The target was a nuclear transport factor 2 family protein from Francisella.

Target sequence: MLYFKYKYKYKYKNLFKMNVIEKYIQLFTQLKMDESLFLPDGQELCPADGSRTLVEYARGLPKESYQYIQRIKLKELICKNANVDGQIELHGIARFKLYWKVNKGQAKMTMVQVLHSKNGIIYYLNSFWDFEYFTKLCEIHPELKKIFQK

Starting minibinder sequence: MSKEFDEAYEEVMEFFDKHKFDKNNGKVLRQLLKLIGKLVKLSKGVDFEDDDDDDDPELREIFKKVFKRN

Predicted complex (target, then binder):
């Protein structure tokens, strides 16, 4: 199957029929994570921290990040088989809306992730979001600045 | 899967790779979302449906206060 699109059926899909990217997304939107989905020394890219390993990303989400997040909604998922050096991989593009925990009002932003997987394991994840916009959210909601303080 | 979809998908991937270190610019994110919208339309035959949820009045007011509008 070369192409997967599961916009309205995603949350009702049986887990043992799901590909690894869909498994990741289900956990991520439930504010959970399973590091076994990732190649441990795989690459994660994000605007704030640059590059780190996927196991560092997976462990950091429940330990350090989810406490500041109210909700993560999947808005779009596009999966495609890709031929990489004669090997078939599963690649995906996911668009999310992140809702931050704030004292007053509401703070939300768009995030896009590109995920590459091979043999049922995610080996690359790249997060794209507007860091300048997020910085201005932190000016309005100072409690969010703690996300950058480790 | 259409040839047009494959070409649009590669355009999105090339854009992502080109700008993987330029992520802190709202113009880059907006361009990426336009490219993804094209890809969704090719796959579904409809416009980008999820933009309706992005129309939050409170967030829009934050944008007006924080980002000057041209």
């Amino acid at each position: 199957m070369l192409y997967f699109k599961y916009k309205y059926k995603y949350k009702y899909k049986n887990l043992f029929k799901m590909n690894v990217i869909e498994k990741y997304i289900q956990l991520f939107t439930q504010l959970k994570m399973d590091e076994s989905l990732f190649l441990p020394d795989g690459q994660e890219l994000c605007p704030a921290d640059g590059s780190r390993t996927l196991v560092e990303y997976a462990r950091g989400l429940p330990k350090e990040s989810y406490q500041y997040i109210q909700r993560i909604k999947l808005k779009e998922l596009i999966c495609k088989n890709a031929n990489v050096d004669g090997q078939i991989e599963l690649h995906g593009i996911a668009r999310f809306k992140l809702y931050w925990k704030v004292n007053k009002g509401q703070a939300k932003m768009t995030m896009v992730q590109v995920l590459h997987s091979k043999n049922g394991i995610i080996y690359y994840l790249n997060s794209f979001w507007d860091f300048e916009y997020f910085t201005k959210l932190c000016e309005i909601h100072p409690e969010l600045k703690k996300i950058f303080q480790k | 899967m259409s040839k047009e979809f494959d070409e649009a998908y590669e355009e999105v991937m090339e854009f992502f790779d080109k700008h993987k270190f330029d992520k802190n610019n709202g113009k880059v994110l907006r361009q990426l979302l336009k490219l993804i919208g094209k890809l969704v339309k090719l796959s579904k035959g409809v416009d980008f449906e999820d933009d309706d949820d992005d129309d939050d009045p409170e967030l829009r007011e934050i944008f007006k206060k924080v980002f000057k509008r041209n």

All structures and outcomes described here were predicted by computation, and none was measured in an experiment.

## Trial 1: positions 9 and 53

The first trial combined p.Tyr9Trp and p.Asp53Tyr. Tyr9, in the binder's first helix, lay against the target's Ile78, Lys80 and Ile93, while Asp53, in a loop, had no steady contact.

Predicted affinity increased, and the variant became the incumbent. In a shifted pose, Trp9 kept the tyrosine's partners and added target Cys79, His91 and Gly92, whereas Tyr53 only grazed target Lys97 and Thr110. The larger ring probably covered these strands more fully, although its effect was not isolated.

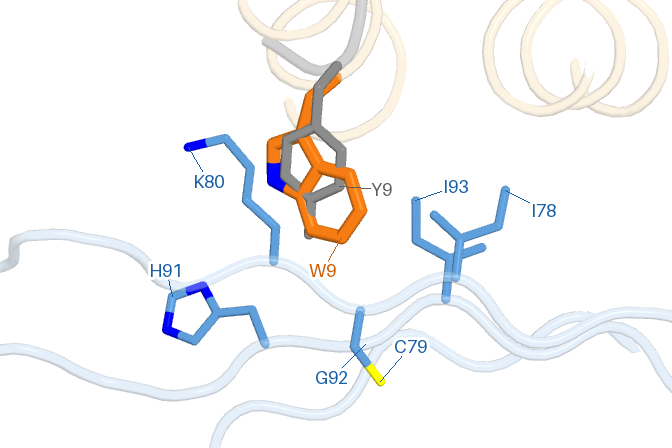
The p.Tyr9Trp site with target Ile78, Cys79, Lys80, His91, Gly92 and Ile93, showing the old side chain in gray, the new in orange and target residues in blue. Dashes in these pictures mark polar contacts in a single prediction; some don't hold up in repeat predictions, and the text doesn't count them.

## Trial 2: positions 52 and 67

Two loop changes followed, p.Asp52Glu and p.Phe67Met. Asp52 had formed salt bridges with target Lys75 and Arg95 and a backbone hydrogen bond to Lys97; Phe67 had rested on target Glu139.

The pair was predicted to be harmless but brought no gain, and the incumbent stood. Glu52 lost only the Lys75 bridge, and Met67 brushed target Asp130. A new bridge between binder Asp55 and target Lys108 may have compensated.

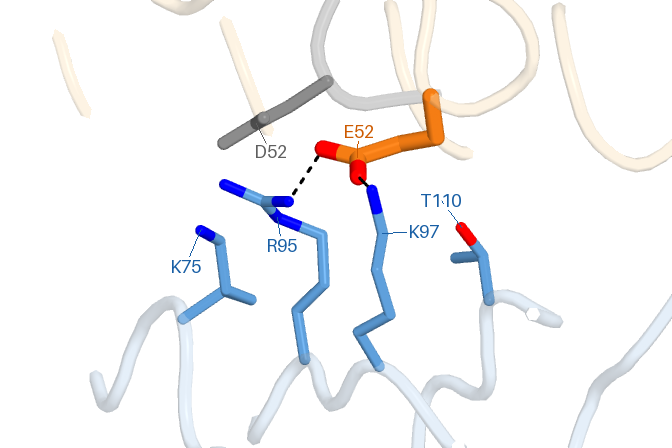
The p.Asp52Glu site with target Lys75, Arg95, Lys97 and Thr110.

## Trial 3: positions 33 and 67

Here p.Leu33Glu accompanied p.Phe67Lys. Leu33, in the second helix, had touched target Arg95 and Thr110, and Phe67 target Glu139.

Computed binding stayed level, so neither was kept. The pose moved, and Glu33 formed a salt bridge with Arg95, while Lys67 found no steady partner. Binder Lys44 lost its bridge to target Glu76, so one charge pair may simply have replaced another.

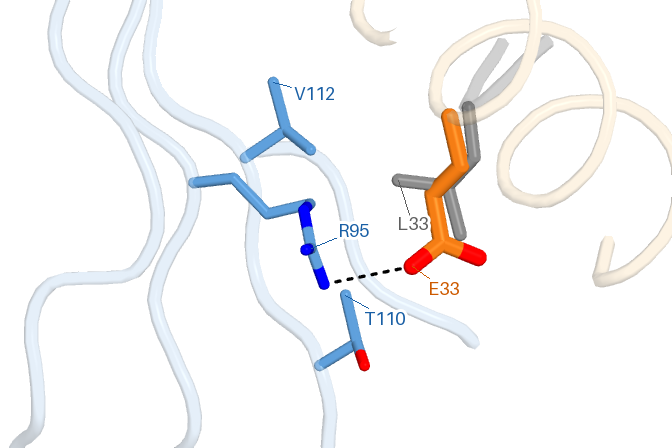
The p.Leu33Glu site with target Arg95, Thr110 and Val112.

## Trial 4: positions 9 and 33

This variant carried p.Trp9Asp and p.Leu33Gln. Trp9 had covered the target strands around Ile78 and Ile93, and Leu33 had met target Arg95 and Thr110.

Predicted affinity was far lower, and the variant was discarded. No reliable pose emerged, leaving no contacts to interpret. Since position 33 had just tolerated glutamate, the likelier cause was exchanging a broad ring for a short, charged side chain on a largely nonpolar patch.

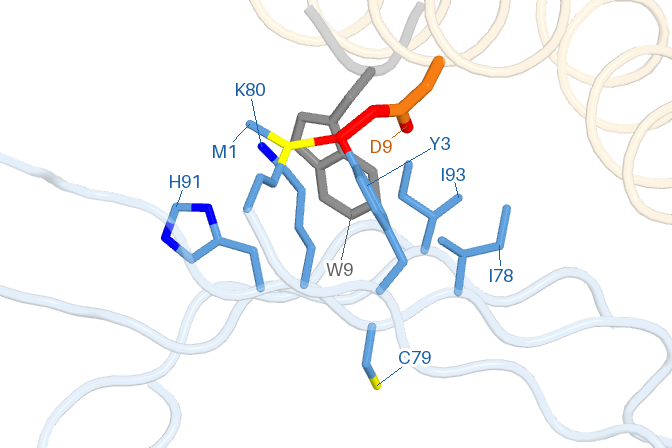
The p.Trp9Asp site with target residues including Ile78, Lys80, His91 and Ile93.

## Trial 5: positions 24 and 49

The changes p.Asn24Val and p.Glu49Val both fell in loops. Asn24 had scarcely reached target Glu132, and Glu49 had no regular partner.

Computed binding went up, making this the new incumbent. Val24 nestled against target Pro47, Phe128 and Trp129 and made a backbone-to-backbone hydrogen bond with Phe131; Val49 merely skimmed target Arg95. A nonpolar side chain plausibly helped seat the loop among these rings, though the two valines were not tested separately here.

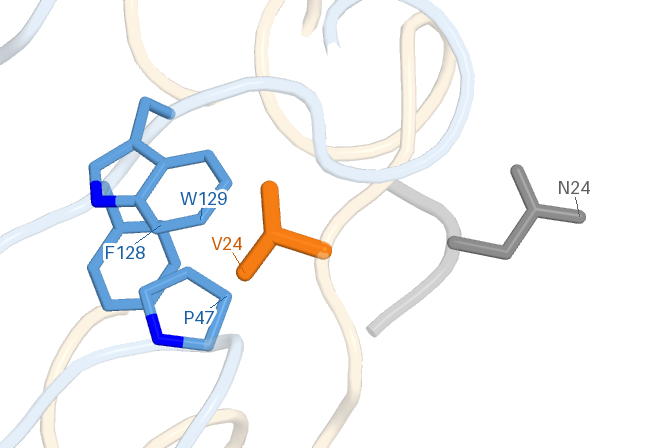
The p.Asn24Val site with target Pro47, Phe128 and Trp129, the old binder overlaid on the new pose.

## Trial 6: positions 15 and 32

Next came p.Phe15Leu, in the first helix, and p.Leu32Arg, in the second. Both original residues had leaned on target Phe128, and Leu32 also on Val112.

The combination was computed to be unfavorable and was dropped. Leu15 made no steady contact, and Arg32 retained only Phe128. Binder His19 also lost Phe128, although contacts elsewhere were both gained and lost. Thinner packing around this ring, or a charge on the hydrophobic surface, could explain the decline.

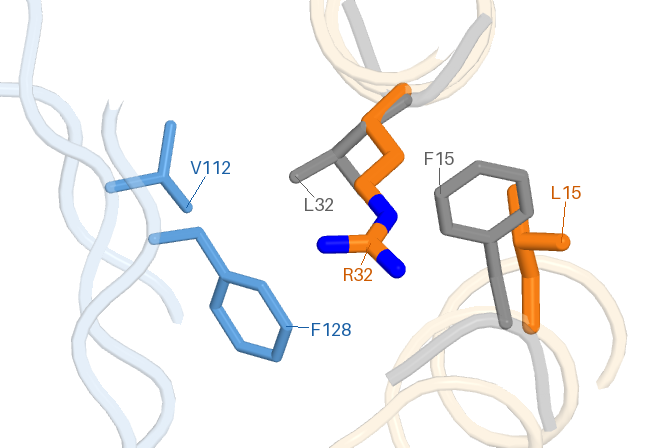
The p.Leu32Arg and p.Phe15Leu sites with target Val112 and Phe128.

## Trial 7: positions 21, 29 and 48

This trial joined p.Phe21Gly, p.Leu29Met and p.Phe48Thr. Of the loop residues, Phe21 had lacked a steady contact and Phe48 had touched target Arg95. Leu29, in the second helix, had met target Thr110.

Together they were predicted to be helpful, and all three entered the incumbent. The binder repositioned, with Met29 lying across target Phe128, Trp129 and Asp130. Gly21 lightly approached target Leu45, Cys46 and Asn126, and Thr48 had no lasting contact. Methionine's flexible reach may have suited the aromatic surface, but glycine could also have let the loop settle.

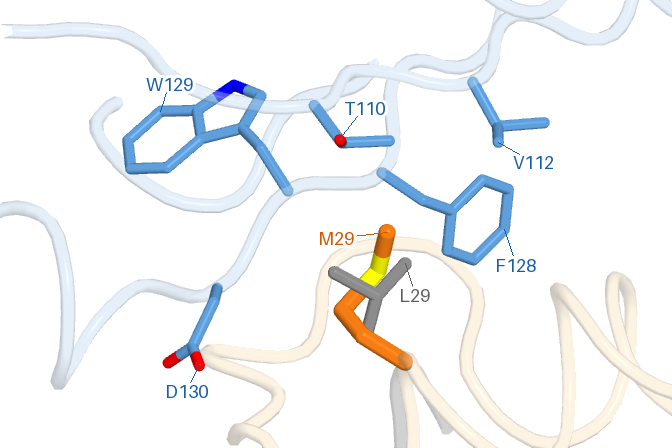
The p.Leu29Met site with target Thr110, Val112, Phe128, Trp129 and Asp130.

## Trial 8: positions 43, 47 and 54

The changes were p.Ser43Ala, in the second helix, and p.Asp47Ala and p.Asp54Glu, in the following loop. None of the original residues had steadily touched the target.

Predicted affinity was essentially unchanged, and the incumbent remained. Despite a shift in pose, the replacements also stayed clear of the target, which probably explained their neutrality.

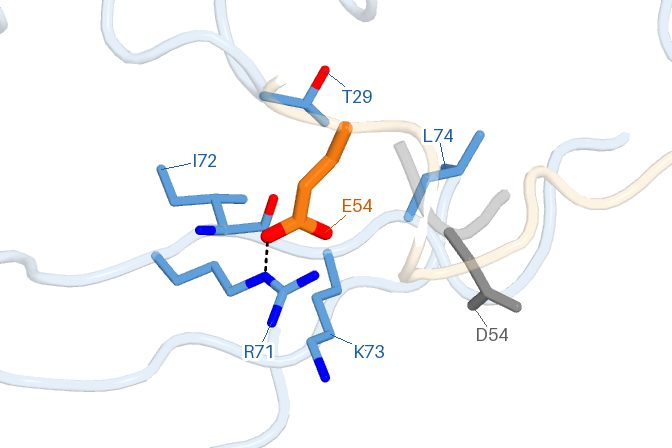
The p.Asp54Glu site with target Thr29 and Arg71 to Leu74, the old binder overlaid on the new pose.

## Trial 9: positions 39 and 40

Neighbors in the second helix exchanged identities through p.Leu39Val and p.Val40Leu. Both had contacted target Ile78, and Val40 also Glu76.

The swap was computed to be neutral and was not adopted. Each position kept its partners as the pose adjusted, suggesting that either aliphatic size could serve.

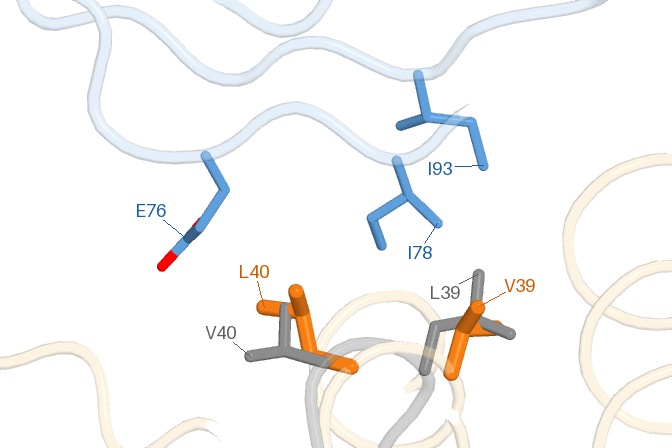
The p.Val40Leu and p.Leu39Val sites with target Glu76, Ile78 and Ile93.

## Trial 10: positions 22, 40 and 59

Here p.Val40Leu returned alongside p.Asp22Lys and p.Leu59Ile. Val40 had lain on target Glu76 and Ile78. Asp22, in a loop, had only grazed target Pro47, as Leu59, in the third helix, had target Tyr133.

Computed binding went neither up nor down, leaving the incumbent in place. In the altered pose, Leu40 kept only Ile78, Lys22 remained marginal, and Ile59 brushed target Arg95, Lys97 and Thr110. Gains and losses elsewhere apparently balanced.

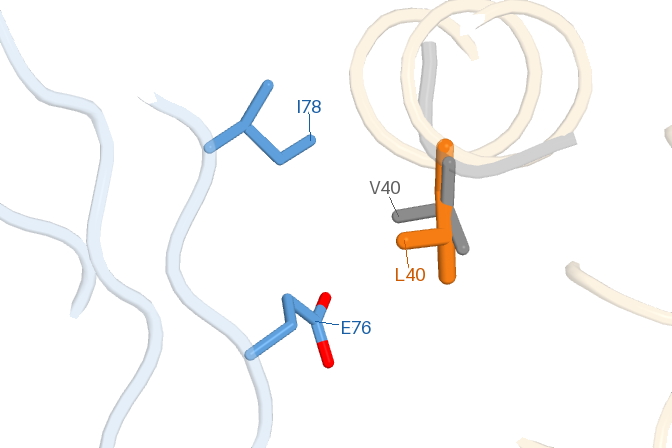
The p.Val40Leu site with target Glu76 and Ile78.

## Trial 11: positions 44 and 62

This variant paired p.Lys44Ala with p.Ile62Asp. Lys44, in the second helix, by now had no steady partner; Ile62, in the third, had rested on target Ile140.

The changes were predicted to be harmless, without displacing the incumbent. The pose shifted, Ala44 faintly touched target Lys5, and Asp62 had no stable contact. The Ile140 contact therefore seemed dispensable.

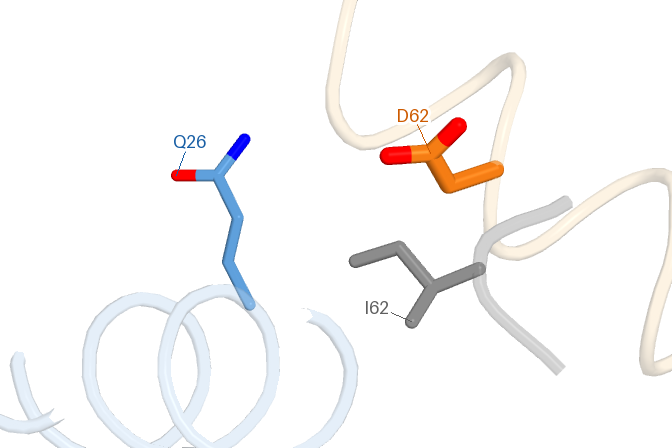
The p.Ile62Asp site with target Gln26, the old binder overlaid on the new pose.

## Trial 12: positions 33, 59 and 67

The trial combined p.Leu33Asn, p.Leu59Phe and p.Phe67Tyr. Leu33 had contacted target Arg95 and Thr110, Leu59 had grazed target Tyr133, and Phe67 had lain on target Lys136.

Predicted affinity was about the same, and nothing was carried forward. Asn33 kept only light contacts. In the new pose, Phe59 met target Gln26, while Tyr67 lay against target Glu22 and Leu77 and hydrogen-bonded to Glu22. Such different partners suggested that the binder's tail had no strongly preferred site.

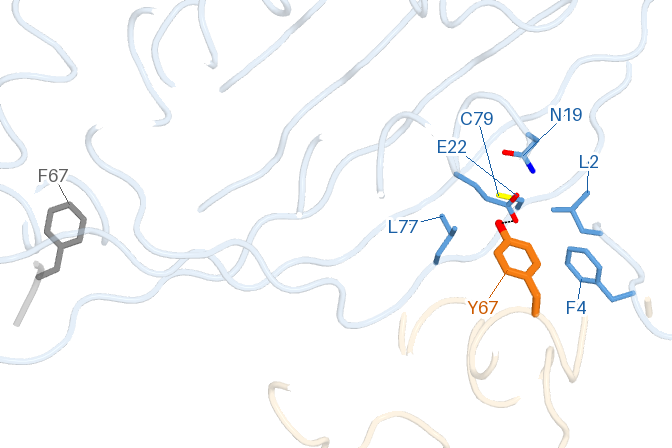
The p.Phe67Tyr site with target residues including Glu22 and Leu77, the old binder overlaid on the new pose.

## Trial 13: positions 9 and 23

The changes were p.Trp9Glu and p.Lys23Phe. Trp9 had spanned target Ile78, Cys79, Lys80, His91 and Ile93, and Lys23, in a loop, had touched target Phe131.

Predicted affinity decreased sharply, and the incumbent was retained. Glu9 kept only Lys80, with which it formed a salt bridge, while Phe23 added target Pro47 and Ala48. As the pose moved, binder Phe5 lost target Ile78 and binder Met13 lost target Ile93 and Val114. Read alongside trial 4, this suggested that a charge pair could not replace the ring anchoring the first helix.

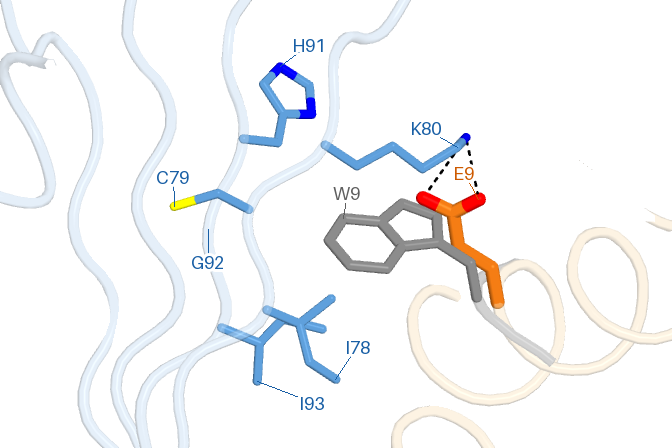
The p.Trp9Glu site with target Ile78, Cys79, Lys80, His91, Gly92 and Ile93.

## Trial 14: positions 22, 59 and 62

This trial introduced p.Asp22Ser, p.Leu59Ser and p.Ile62Leu. Asp22 and Leu59 had skimmed target Pro47 and Tyr133, respectively, and Ile62 had met target Ile140.

The set was computed to be neutral and was set aside. After a shift in pose, no replacement held a steady contact, again implying that these positions contributed little.

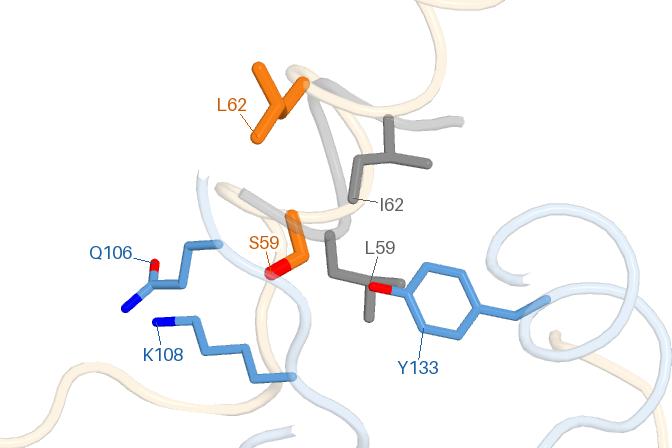
The p.Ile62Leu and p.Leu59Ser sites with target Gln106, Lys108 and Tyr133, the old binder overlaid on the new pose.

## Trial 15: positions 21, 24 and 29

Starting residues were restored by p.Gly21Phe, p.Val24Asn and p.Met29Leu. Gly21 had lightly touched target Leu45, Cys46 and Asn126, Val24 had shared a backbone hydrogen bond with target Phe131, and Met29 had covered target Phe128, Trp129 and Asp130.

Computed binding went down, so the incumbent stood. In the shifted pose, Phe21 and Asn24 made only glancing contacts, the hydrogen bond was gone, and Leu29 kept just Phe128. This supported the joint value of the incumbent's residues here without singling one out.

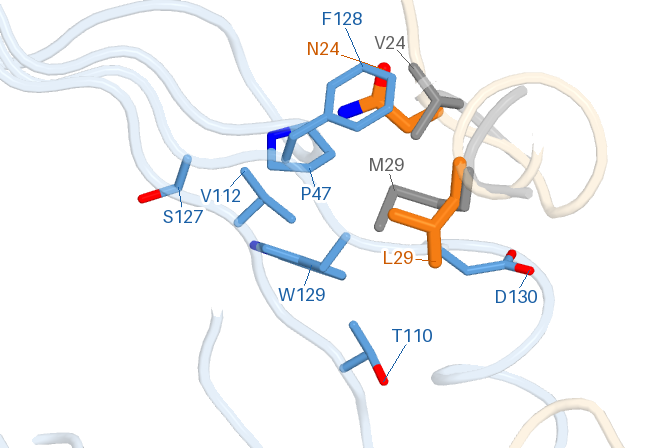
The p.Met29Leu and p.Val24Asn sites with target residues including Pro47, Phe128, Trp129 and Asp130.

## Trial 16: positions 59 and 63

Both p.Leu59Gln and p.Phe63His lay in the third helix. Leu59 had grazed target Tyr133, and Phe63 had rested on target Tyr133 and Lys136.

The pair was predicted to be harmless, though no improvement, and was not kept. The pose changed, and both new residues only brushed target Asn14. Even the aromatic contact of this helix appeared expendable.

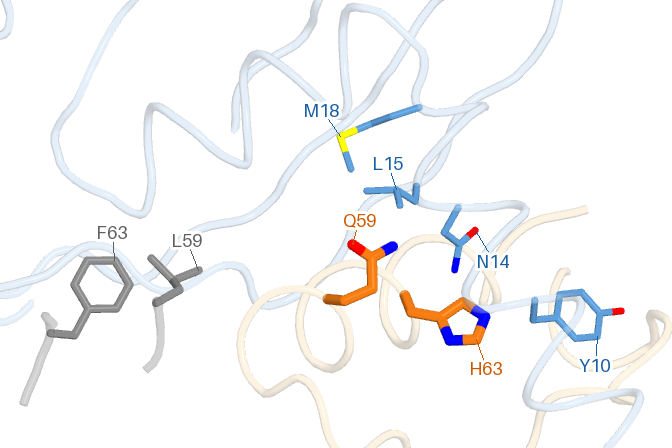
The p.Leu59Gln and p.Phe63His sites with target Tyr10, Asn14, Leu15 and Met18, the old binder overlaid on the new pose.

## Trial 17: positions 23 and 59

Here p.Lys23Arg accompanied p.Leu59Ser. Lys23 had lain against target Phe131, and Leu59 had scarcely reached target Tyr133.

Predicted affinity held steady, as did the incumbent. Arg23 preserved the Phe131 contact, as might be expected of another long, basic side chain, and Ser59 had no steady partner.

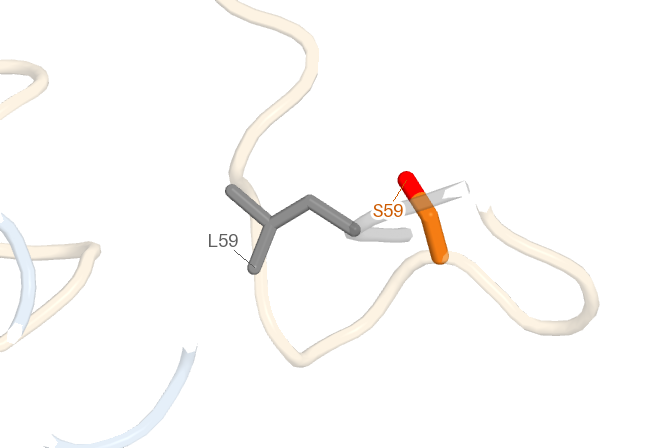
The p.Leu59Ser site, with no target residue close enough to draw and the old binder overlaid on the new pose.

## The resulting design

The best design was the incumbent from trial 7, carrying p.Tyr9Trp, p.Phe21Gly, p.Asn24Val, p.Leu29Met, p.Phe48Thr, p.Glu49Val and p.Asp53Tyr. Its predicted affinity was far higher than that of the starting design, and its interface was modelled with confidence.

Final sequence: MSKEFDEAWEEVMEFFDKHKGDKVNGKVMRQLLKLIGKLVKLSKGVDTVDDDYDDDPELREIFKKVFKRN

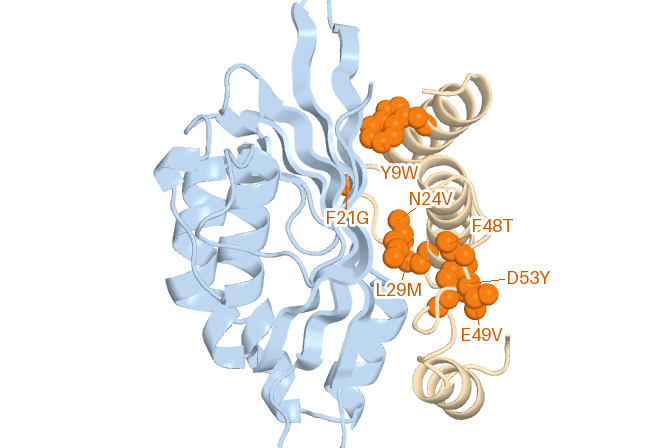
The final complex, with the target in pale blue, the binder in pale orange and side chains differing from the start as orange spheres.

## What the predictions favored

The predictions favored hydrophobic coverage of the target's strands by the binder's first two helices. A large aromatic residue at binder position 9, with tryptophan the best tried, covered target Ile78, Lys80, His91 and Ile93, beside a salt bridge from binder Asp6 to Lys80. Binder Phe5, Met13, Phe16, Leu32 and Ile36 extended this nonpolar face from target Ile78 to Val112, Val114 and Phe128, and either leucine or valine served at positions 39 and 40. Around target residues 128 to 131, the favored binder combination was Gly21, Val24 and Met29, with backbone hydrogen bonds from Val24 to target Phe131 and from Gly26 to target Asp130.

The features to avoid, each inferred from combined changes, were an acidic residue at binder position 9, arginine at 32 together with loss of Phe15, and the starting residues at 21, 24 and 29. Binder position 33 tolerated polar side chains, and changes in the third helix and tail made little difference to predicted affinity.